Designing a nanobody against SecB

A glutamine on one of SecB's strands offers both its side chain and its backbone to the starting nanobody, with greasy residues and a loop aspartate nearby. The target is SecB from Pseudomonadaceae, a protein export chaperone. All structures and outcomes here come from a prediction model, and real binding may differ.

Target: MTNHPIQLLNVLVDELNITVHDRVNFAGADYPKTFDYSVGRTEFDEASKIIAVKVIVSIKPEDPERIDRPFSMTVAVAAQFVVDTEVFPMDKLEQWANHNAPIVILPYVREQAYSLSVRAGFDPIILPLVEVPTIKIQKP

Starting nanobody: QVQLVESGGGLVQPRGSLRLSCAASGFIIGIGSISWYRQAPGKEREMVSTIVFGLNKTNYSDSVKGRFTISRDNAKNTVYLHMNSLKPEDTAVYYCNANYGLLKPWGQGTQVTVSS

Folding the sequences together gives this model.
């Protein structure tokens, strides 16, 4: 088994937030469980060979004037990746950071979402798995 | 509130030595990287040395390799640049830059002057 030319250097939690709105009126009730995802990143740093990517997942009211769900939640996780520029095709780095890096980060987000929902007294939130395109790696 | 403060610059004779300090506050060194850059008058800023903490990897530009050493002191939350065998060409303002999560703070810079 050969290591990928891009490696996870660290994982930092930027936000873990859950706000309970109403445990009583939504007990056993059916309500929307949609998630908003967003992804941000830095530019690649030539000196350190690091690129950072952040994934934010949230559950928020569709109408801020109405309580339409038992809780709101936000999970934000950032990761730094180190790139072997001798092996990884650098013209593909932006695509990798936009599409592949979030998949590496999502398990960390998924675990936190699960933990927060259970601790707030609700059925666990399990974020879905996501498909991504494969980037082919060429060795020199 | 994340800050880097350089110190230790000054006037030094050729073949002399200096130690620059990059003191971090608002975070603990050990995540991401800290790099030293320099900029001489009329020239572009250039990388001098980098330490990548998770890998314990240090890098140097060709112009300083063998003469400069980057190191850290976790107890003081500080990264050092040990400069030996200094040349007039090393005269510049030296900056440290951290790469911490999505934050890339810069210090204010410290002047190093190698007299000829």
């Amino acid at each position: 088994m050969t290591n990928h030319p891009i490696q996870l250097l660290n994982v930092l939690v930027d936000e873990l937030n859950i706000t309970v709105h109403d445990r009583v009126n939504f007990a056993g009730a059916d309500y929307p469980k949609t998630f908003d995802y967003s992804v941000g990143r830095t530019e690649f740093d030539e000196a350190s060979k690091i690129i950072a990517v952040k994934v934010i997942v949230s559950i928020k009211p569709e109408d801020p004037e109405r309580i339409d769900r038992p809780f709101s939640m936000t999970v934000a996780v950032a990761a730094q990746f180190v790139v072997d520029t001798e092996v990884f095709p650098m013209d593909k780095l932006e695509q990798w950071a936009n599409h592949n890096a979030p998949i590496v980060i999502l398990p960390y987000v998924r675990e936190q979402a699960y933990s927060l929902s259970v601790r707030a007294g609700f059925d666990p939130i399990i974020l879905p798995l996501v498909e991504v395109p494969t980037i082919k790696i060429q060795k020199p | 509130q994340v800050q880097l403060v350089e110190s230790g610059g000054g006037l030094v004779q050729p073949r002399g030595s200096l130690r620059l300090s990059c003191a971090a506050s608002g975070f603990i060194i050990g995540i991401g990287s800290i790099s030293w850059y320099r900029q001489a008058p009329g020239k572009e800023r250039e990388m001098v040395s980098t330490i990548v903490f998770g890998l314990n990897k240090t890098n140097y530009s060709d112009s300083v390799k063998g003469r400069f050493t980057i190191s850290r002191d976790n107890a003081k939350n500080t990264v050092y640049l040990h400069m030996n065998s200094l040349k007039p060409e090393d005269t510049a303002v030296y900056y440290c830059n951290a790469n911490y999560g999505l934050l890339k703070p810069w210090g204010q810079g410290t002047q190093v002057t190698v007299s000829s």

Numbering runs sequentially along each chain, without an antibody scheme. Each round makes swaps in the best design so far, initially this starting nanobody, and is compared with it.

Q: What happens with glycine in place of Ser35 in CDR1 and alanine in place of Gly54 in CDR2?

A: The pair scores far below the start and is dropped. Originally, Ser35 only grazes the target's Ala47, and Gly54 its Leu9. The variant has no reliable pose, and those faint contacts do not explain why.

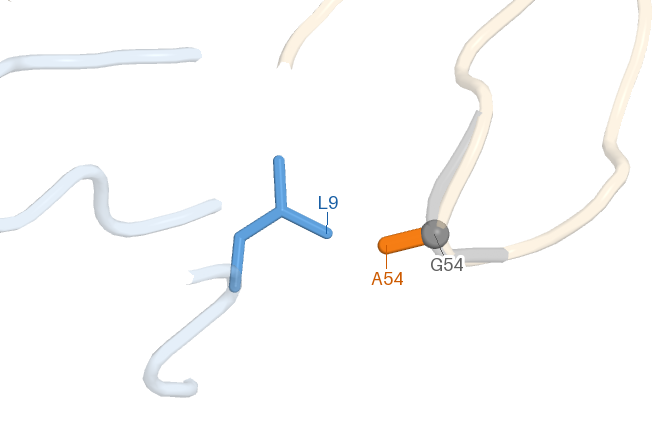
Alanine (orange) in place of Gly54 (gray) near target Leu9 (blue), overlaid on the earlier pose. In every panel, a dashed line is a polar contact in that particular model; the discussion ignores those that don't recur across predictions.

Q: How about tryptophan in place of Gly32 and aspartate in place of Ser35, both in CDR1?

A: Predicted binding is far worse, so neither stays. Gly32 lies lightly against the target's Leu9, Asn10, Ile50 and Gln80, and the variant cannot be placed with confidence. Tryptophan may be too bulky there, though the aspartate could also be responsible.

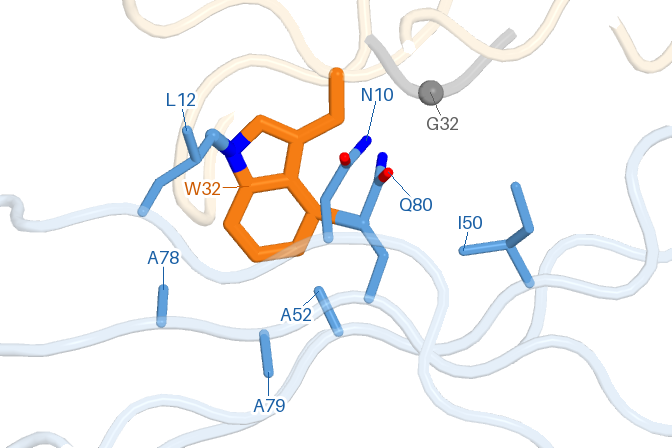
Tryptophan in place of Gly32, with target residues including Asn10, Ile50 and Gln80.

Q: What does phenylalanine in place of Ser35 do alone?

A: It is expected to hurt badly and is discarded. The light touch on target Ala47 gives way to an uncertain pose. A ring may not fit, or serine may support the nanobody's own structure.

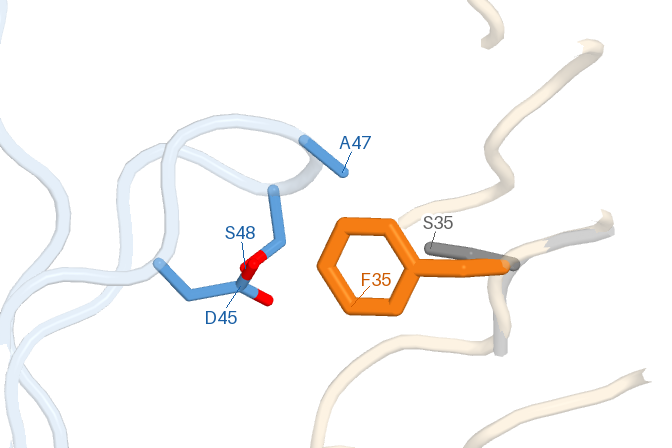
Phenylalanine in place of Ser35, overlaid on the earlier pose near target Asp45, Ala47 and Ser48.

Q: What follows from histidine in place of Gly101 in CDR3?

A: It scores above the start and is carried forward. Histidine keeps glycine's backbone hydrogen bond to target Gln80, rests against Leu12, Asp14 and Ala78, and hydrogen bonds to Asp14. This added reach plausibly outweighs the binder's Leu102 losing contact with target Thr42 and Ala52.

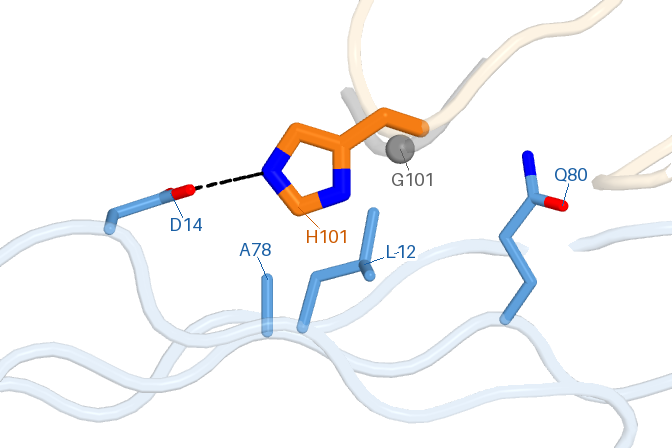
Histidine in place of Gly101, with target Leu12, Asp14, Ala78 and Gln80.

Q: And phenylalanine in place of Asn99, also in CDR3?

A: The design is predicted to bind far better and becomes the best so far. Asparagine hydrogen bonds to the target's Asp45, Ser48 and Gln80 and touches Ile50. Phenylalanine keeps only the backbone bond to Gln80, but lies against Thr42, Asp45, Ile50, Ile51 and Ala52. The binder's Met47 and Leu102 also pick up target Ala47 and Ala52, respectively. Covering this largely nonpolar patch seems worth more than polar bonds that compete with water.

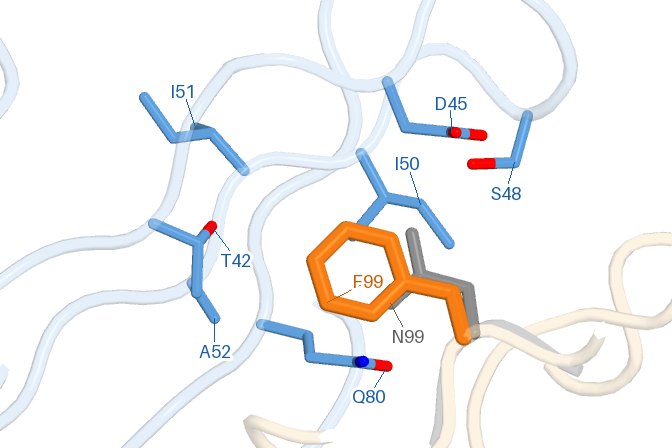
Phenylalanine in place of Asn99, with target Thr42, Asp45, Ile50, Ile51, Ala52 and Gln80.

Q: How does arginine in place of Phe99 fare?

A: It scores far below the best design so far, and phenylalanine stays. The ring's packing is replaced by no dependable pose at all. Although target Asp45 is close, a charge probably sits poorly against Ile50 and Ala52.

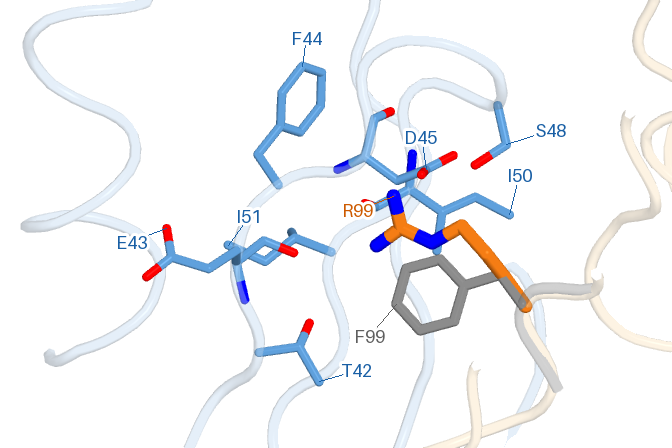
Arginine in place of Phe99, overlaid on the earlier pose near target Thr42, Asp45 and Ile50.

Q: What about lysine in place of Gly54 together with methionine in place of Leu102 in CDR3?

A: The score is about level, and neither is adopted. The new lysine, like glycine, just brushes target Leu9. Methionine retains leucine's contacts with the target's Ala52, Lys54 and Ala78 and adds Arg41, Thr42 and Val53. Meanwhile, binder Met47 loses target Ala47, and binder Val52 loses target Leu9.

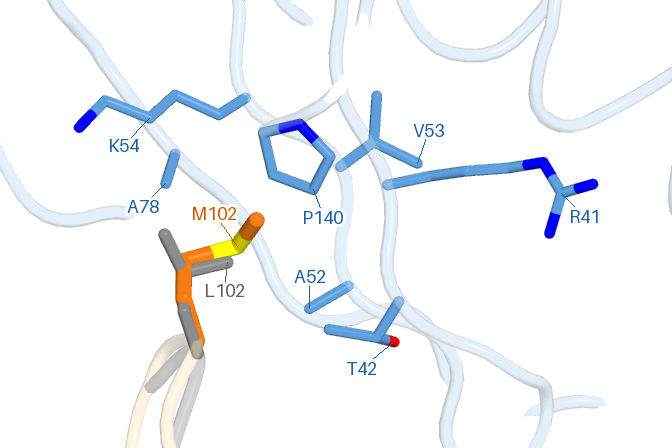
Methionine in place of Leu102, with target residues including Arg41, Thr42, Ala52 and Lys54.

Q: What does methionine in place of Leu102 do by itself?

A: Predicted binding is essentially unchanged, so leucine remains. Methionine makes the same wider contacts, showing that touching more residues need not improve a design. Comparing the two rounds suggests that lysine at binder position 54 is roughly neutral too.

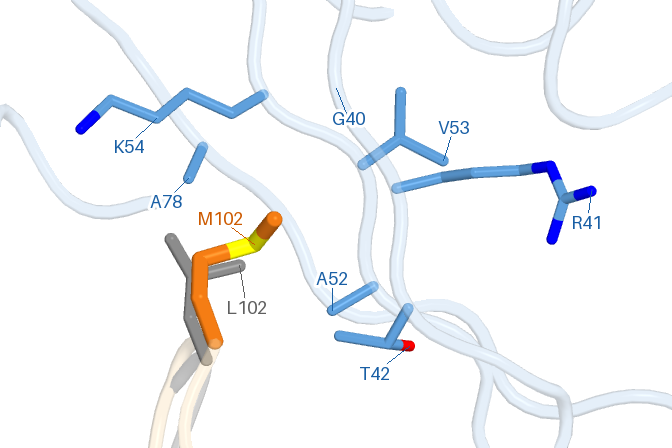
Methionine in place of Leu102, with target residues including Ala52, Val53, Lys54 and Ala78.

Q: What comes of lysine in place of Leu102 and glutamate in place of Lys104, both in CDR3?

A: Together they are expected to hurt greatly and are set aside. Beforehand, Leu102 nestles against target Ala52, Lys54 and Ala78, while Lys104 forms a salt bridge with target Asp45. Afterwards, the pose is uncertain. Each swap would bring like charges together, so either could be responsible.

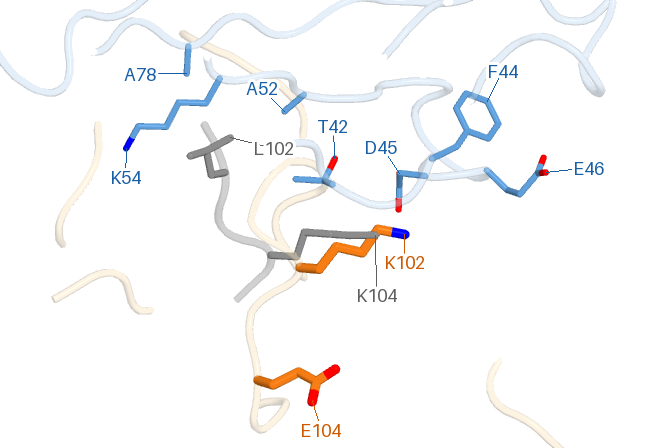
Lysine in place of Leu102 and glutamate in place of Lys104, overlaid on the earlier pose near target Asp45, Ala52 and Lys54.

Q: What results from threonine in place of Asn59 in CDR2 and glycine in place of His101?

A: This pair scores above the best design so far and replaces it. Threonine, like asparagine, hardly reaches target Ala47. Glycine gives up histidine's contacts with Leu12, Asp14 and Ala78 but keeps the backbone bond to Gln80. The binder's Ile31, Tyr100 and Leu102 gain target Asn10, Leu12 and Arg41, respectively. Its Gly32 loses a backbone bond to Gln80, Met47 loses Ala47, and Leu102 loses Ala78.

The interface may settle differently now that Phe99 is present, but neither swap can be credited alone.

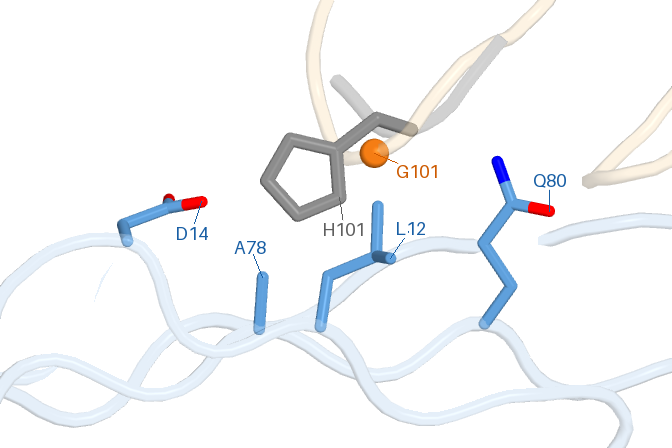
Glycine in place of His101, with target Leu12, Asp14, Ala78 and Gln80.

Q: What is the effect of glycine in place of Tyr100 in CDR3?

A: The variant is predicted to bind worse, so tyrosine stays. Its ring rests on target Leu12, whereas glycine merely skims Gln80. Binder Val52 and Leu102 also lose target Leu9 and Arg41, respectively. The ring probably both covers nonpolar surface and steadies the loop.

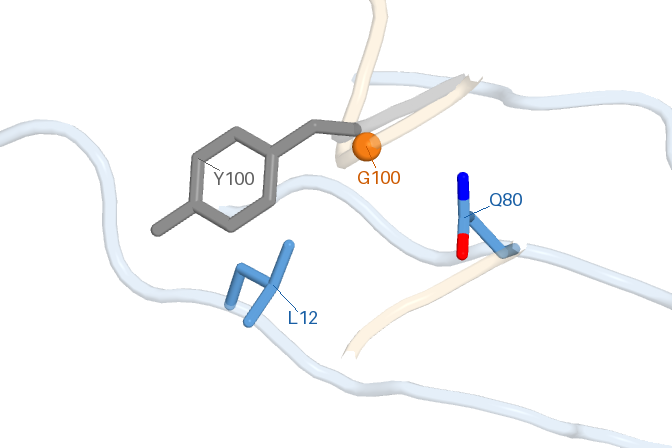
Glycine in place of Tyr100, with target Leu12 and Gln80.

Q: How do aspartate in place of Gly54 and threonine in place of Leu102 perform?

A: They score far below the best design so far and are dropped. Gly54's faint touch on target Leu9 and Leu102's packing against target Arg41, Thr42, Ala52 and Lys54 give way to an unreliable pose. Threonine may be too short and polar, though the aspartate's share is unknown.

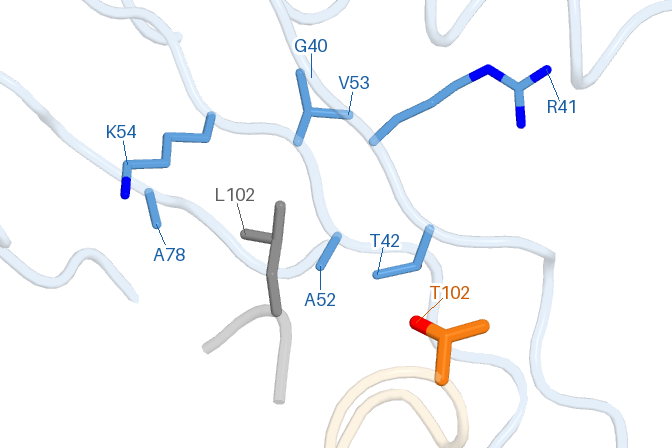
Threonine in place of Leu102, overlaid on the earlier pose near target Arg41, Thr42, Ala52 and Lys54.

Q: What happens with aspartate in place of Gly32?

A: Binding is predicted to be far worse, and glycine is kept. Glycine sits lightly by target Asn10, Ile50 and Gln80, while the variant finds no convincing pose. Together with the tryptophan round, this suggests little room for a side chain, or a backbone shape that needs glycine.

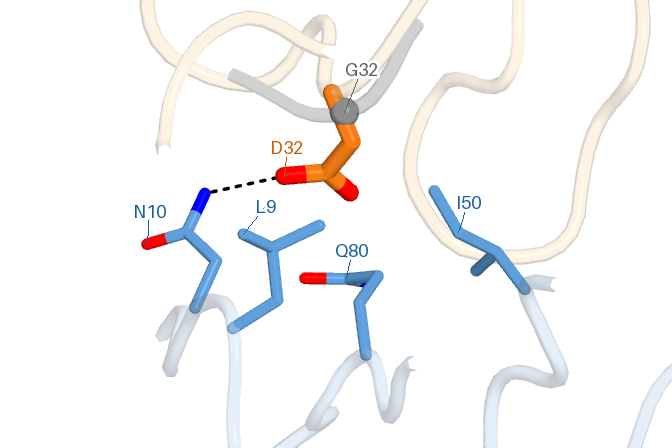
Aspartate in place of Gly32, with target Leu9, Asn10, Ile50 and Gln80.

Q: How does tyrosine in place of Phe99 compare?

A: It scores below phenylalanine and is not adopted. Tyrosine preserves the packing on target Thr42, Asp45, Ile50 and Ala52 and the backbone bond to Gln80, and adds hydrogen bonds to Thr42 and the backbone of Ala52. These may not repay the cost of stripping water from its hydroxyl.

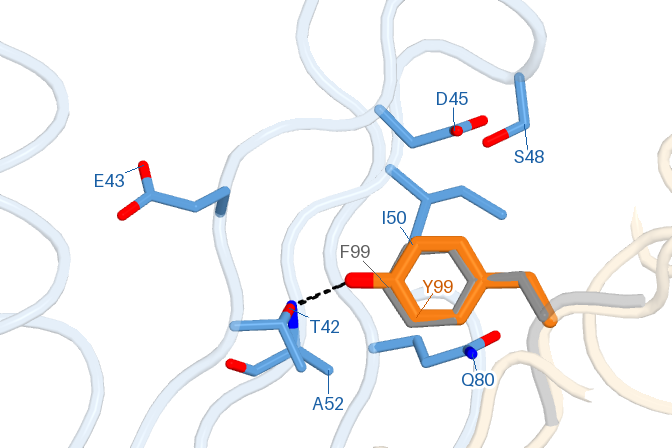
Tyrosine in place of Phe99, with target Thr42, Asp45, Ile50, Ala52 and Gln80.

Q: And valine in place of Phe99?

A: Valine is expected to hurt severely, so phenylalanine remains. It still touches target Asp45 and Ile50 but loses Thr42, Ala52 and the backbone bond to Gln80. Binder Gly32 regains its own bond to Gln80, while Tyr100 and Leu102 lose target Leu12 and Arg41. Being nonpolar is apparently not enough without the size to fill the patch.

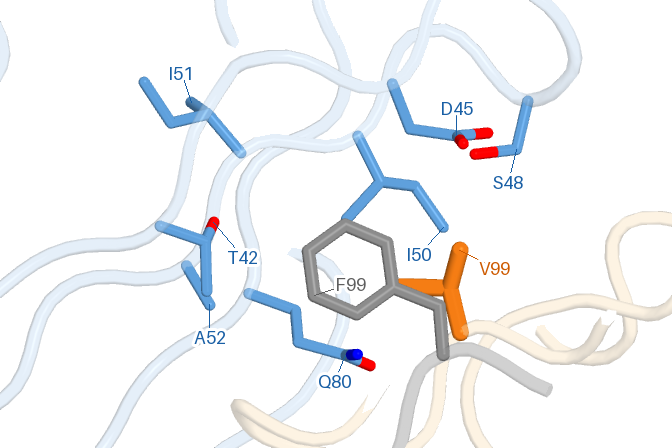
Valine in place of Phe99, with target Thr42, Asp45, Ile50, Ala52 and Gln80.

The best design overall has phenylalanine in place of Asn99 and threonine in place of Asn59. It scores far above the start, with a confidently modelled interface.

Final nanobody: QVQLVESGGGLVQPRGSLRLSCAASGFIIGIGSISWYRQAPGKEREMVSTIVFGLNKTTYSDSVKGRFTISRDNAKNTVYLHMNSLKPEDTAVYYCNAFYGLLKPWGQGTQVTVSS

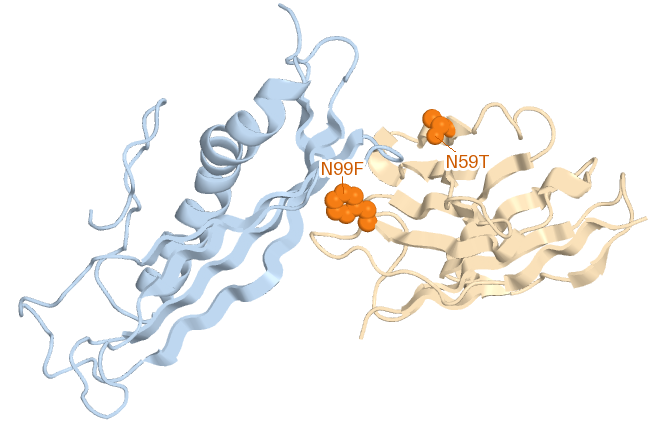
The final complex, with the target pale blue, the binder pale orange and side chains that differ from the start as orange spheres.

The predictions favor an interface centred on CDR3, with a large nonpolar ring at binder position 99 covering target Thr42, Ile50 and Ala52. Binder positions 99 and 101 make backbone bonds to target Gln80, and glycine suffices at 101. Around them, the predictions favor tyrosine at 100 against target Leu12, and leucine or methionine at 102 against target Ala52 and Lys54. Binder Lys104 pairs with target Asp45, though it is never tested alone. The binder's Ile31, Thr50, Val52 and Leu55 supply further packing.

The predictions argue against small, polar or charged residues at binder position 99, removing the ring at 100, aspartate at 32 and phenylalanine at 35. Gly32 and Ser35 look safest left alone, and extra contacts or hydrogen bonds do not by themselves promise better predicted binding.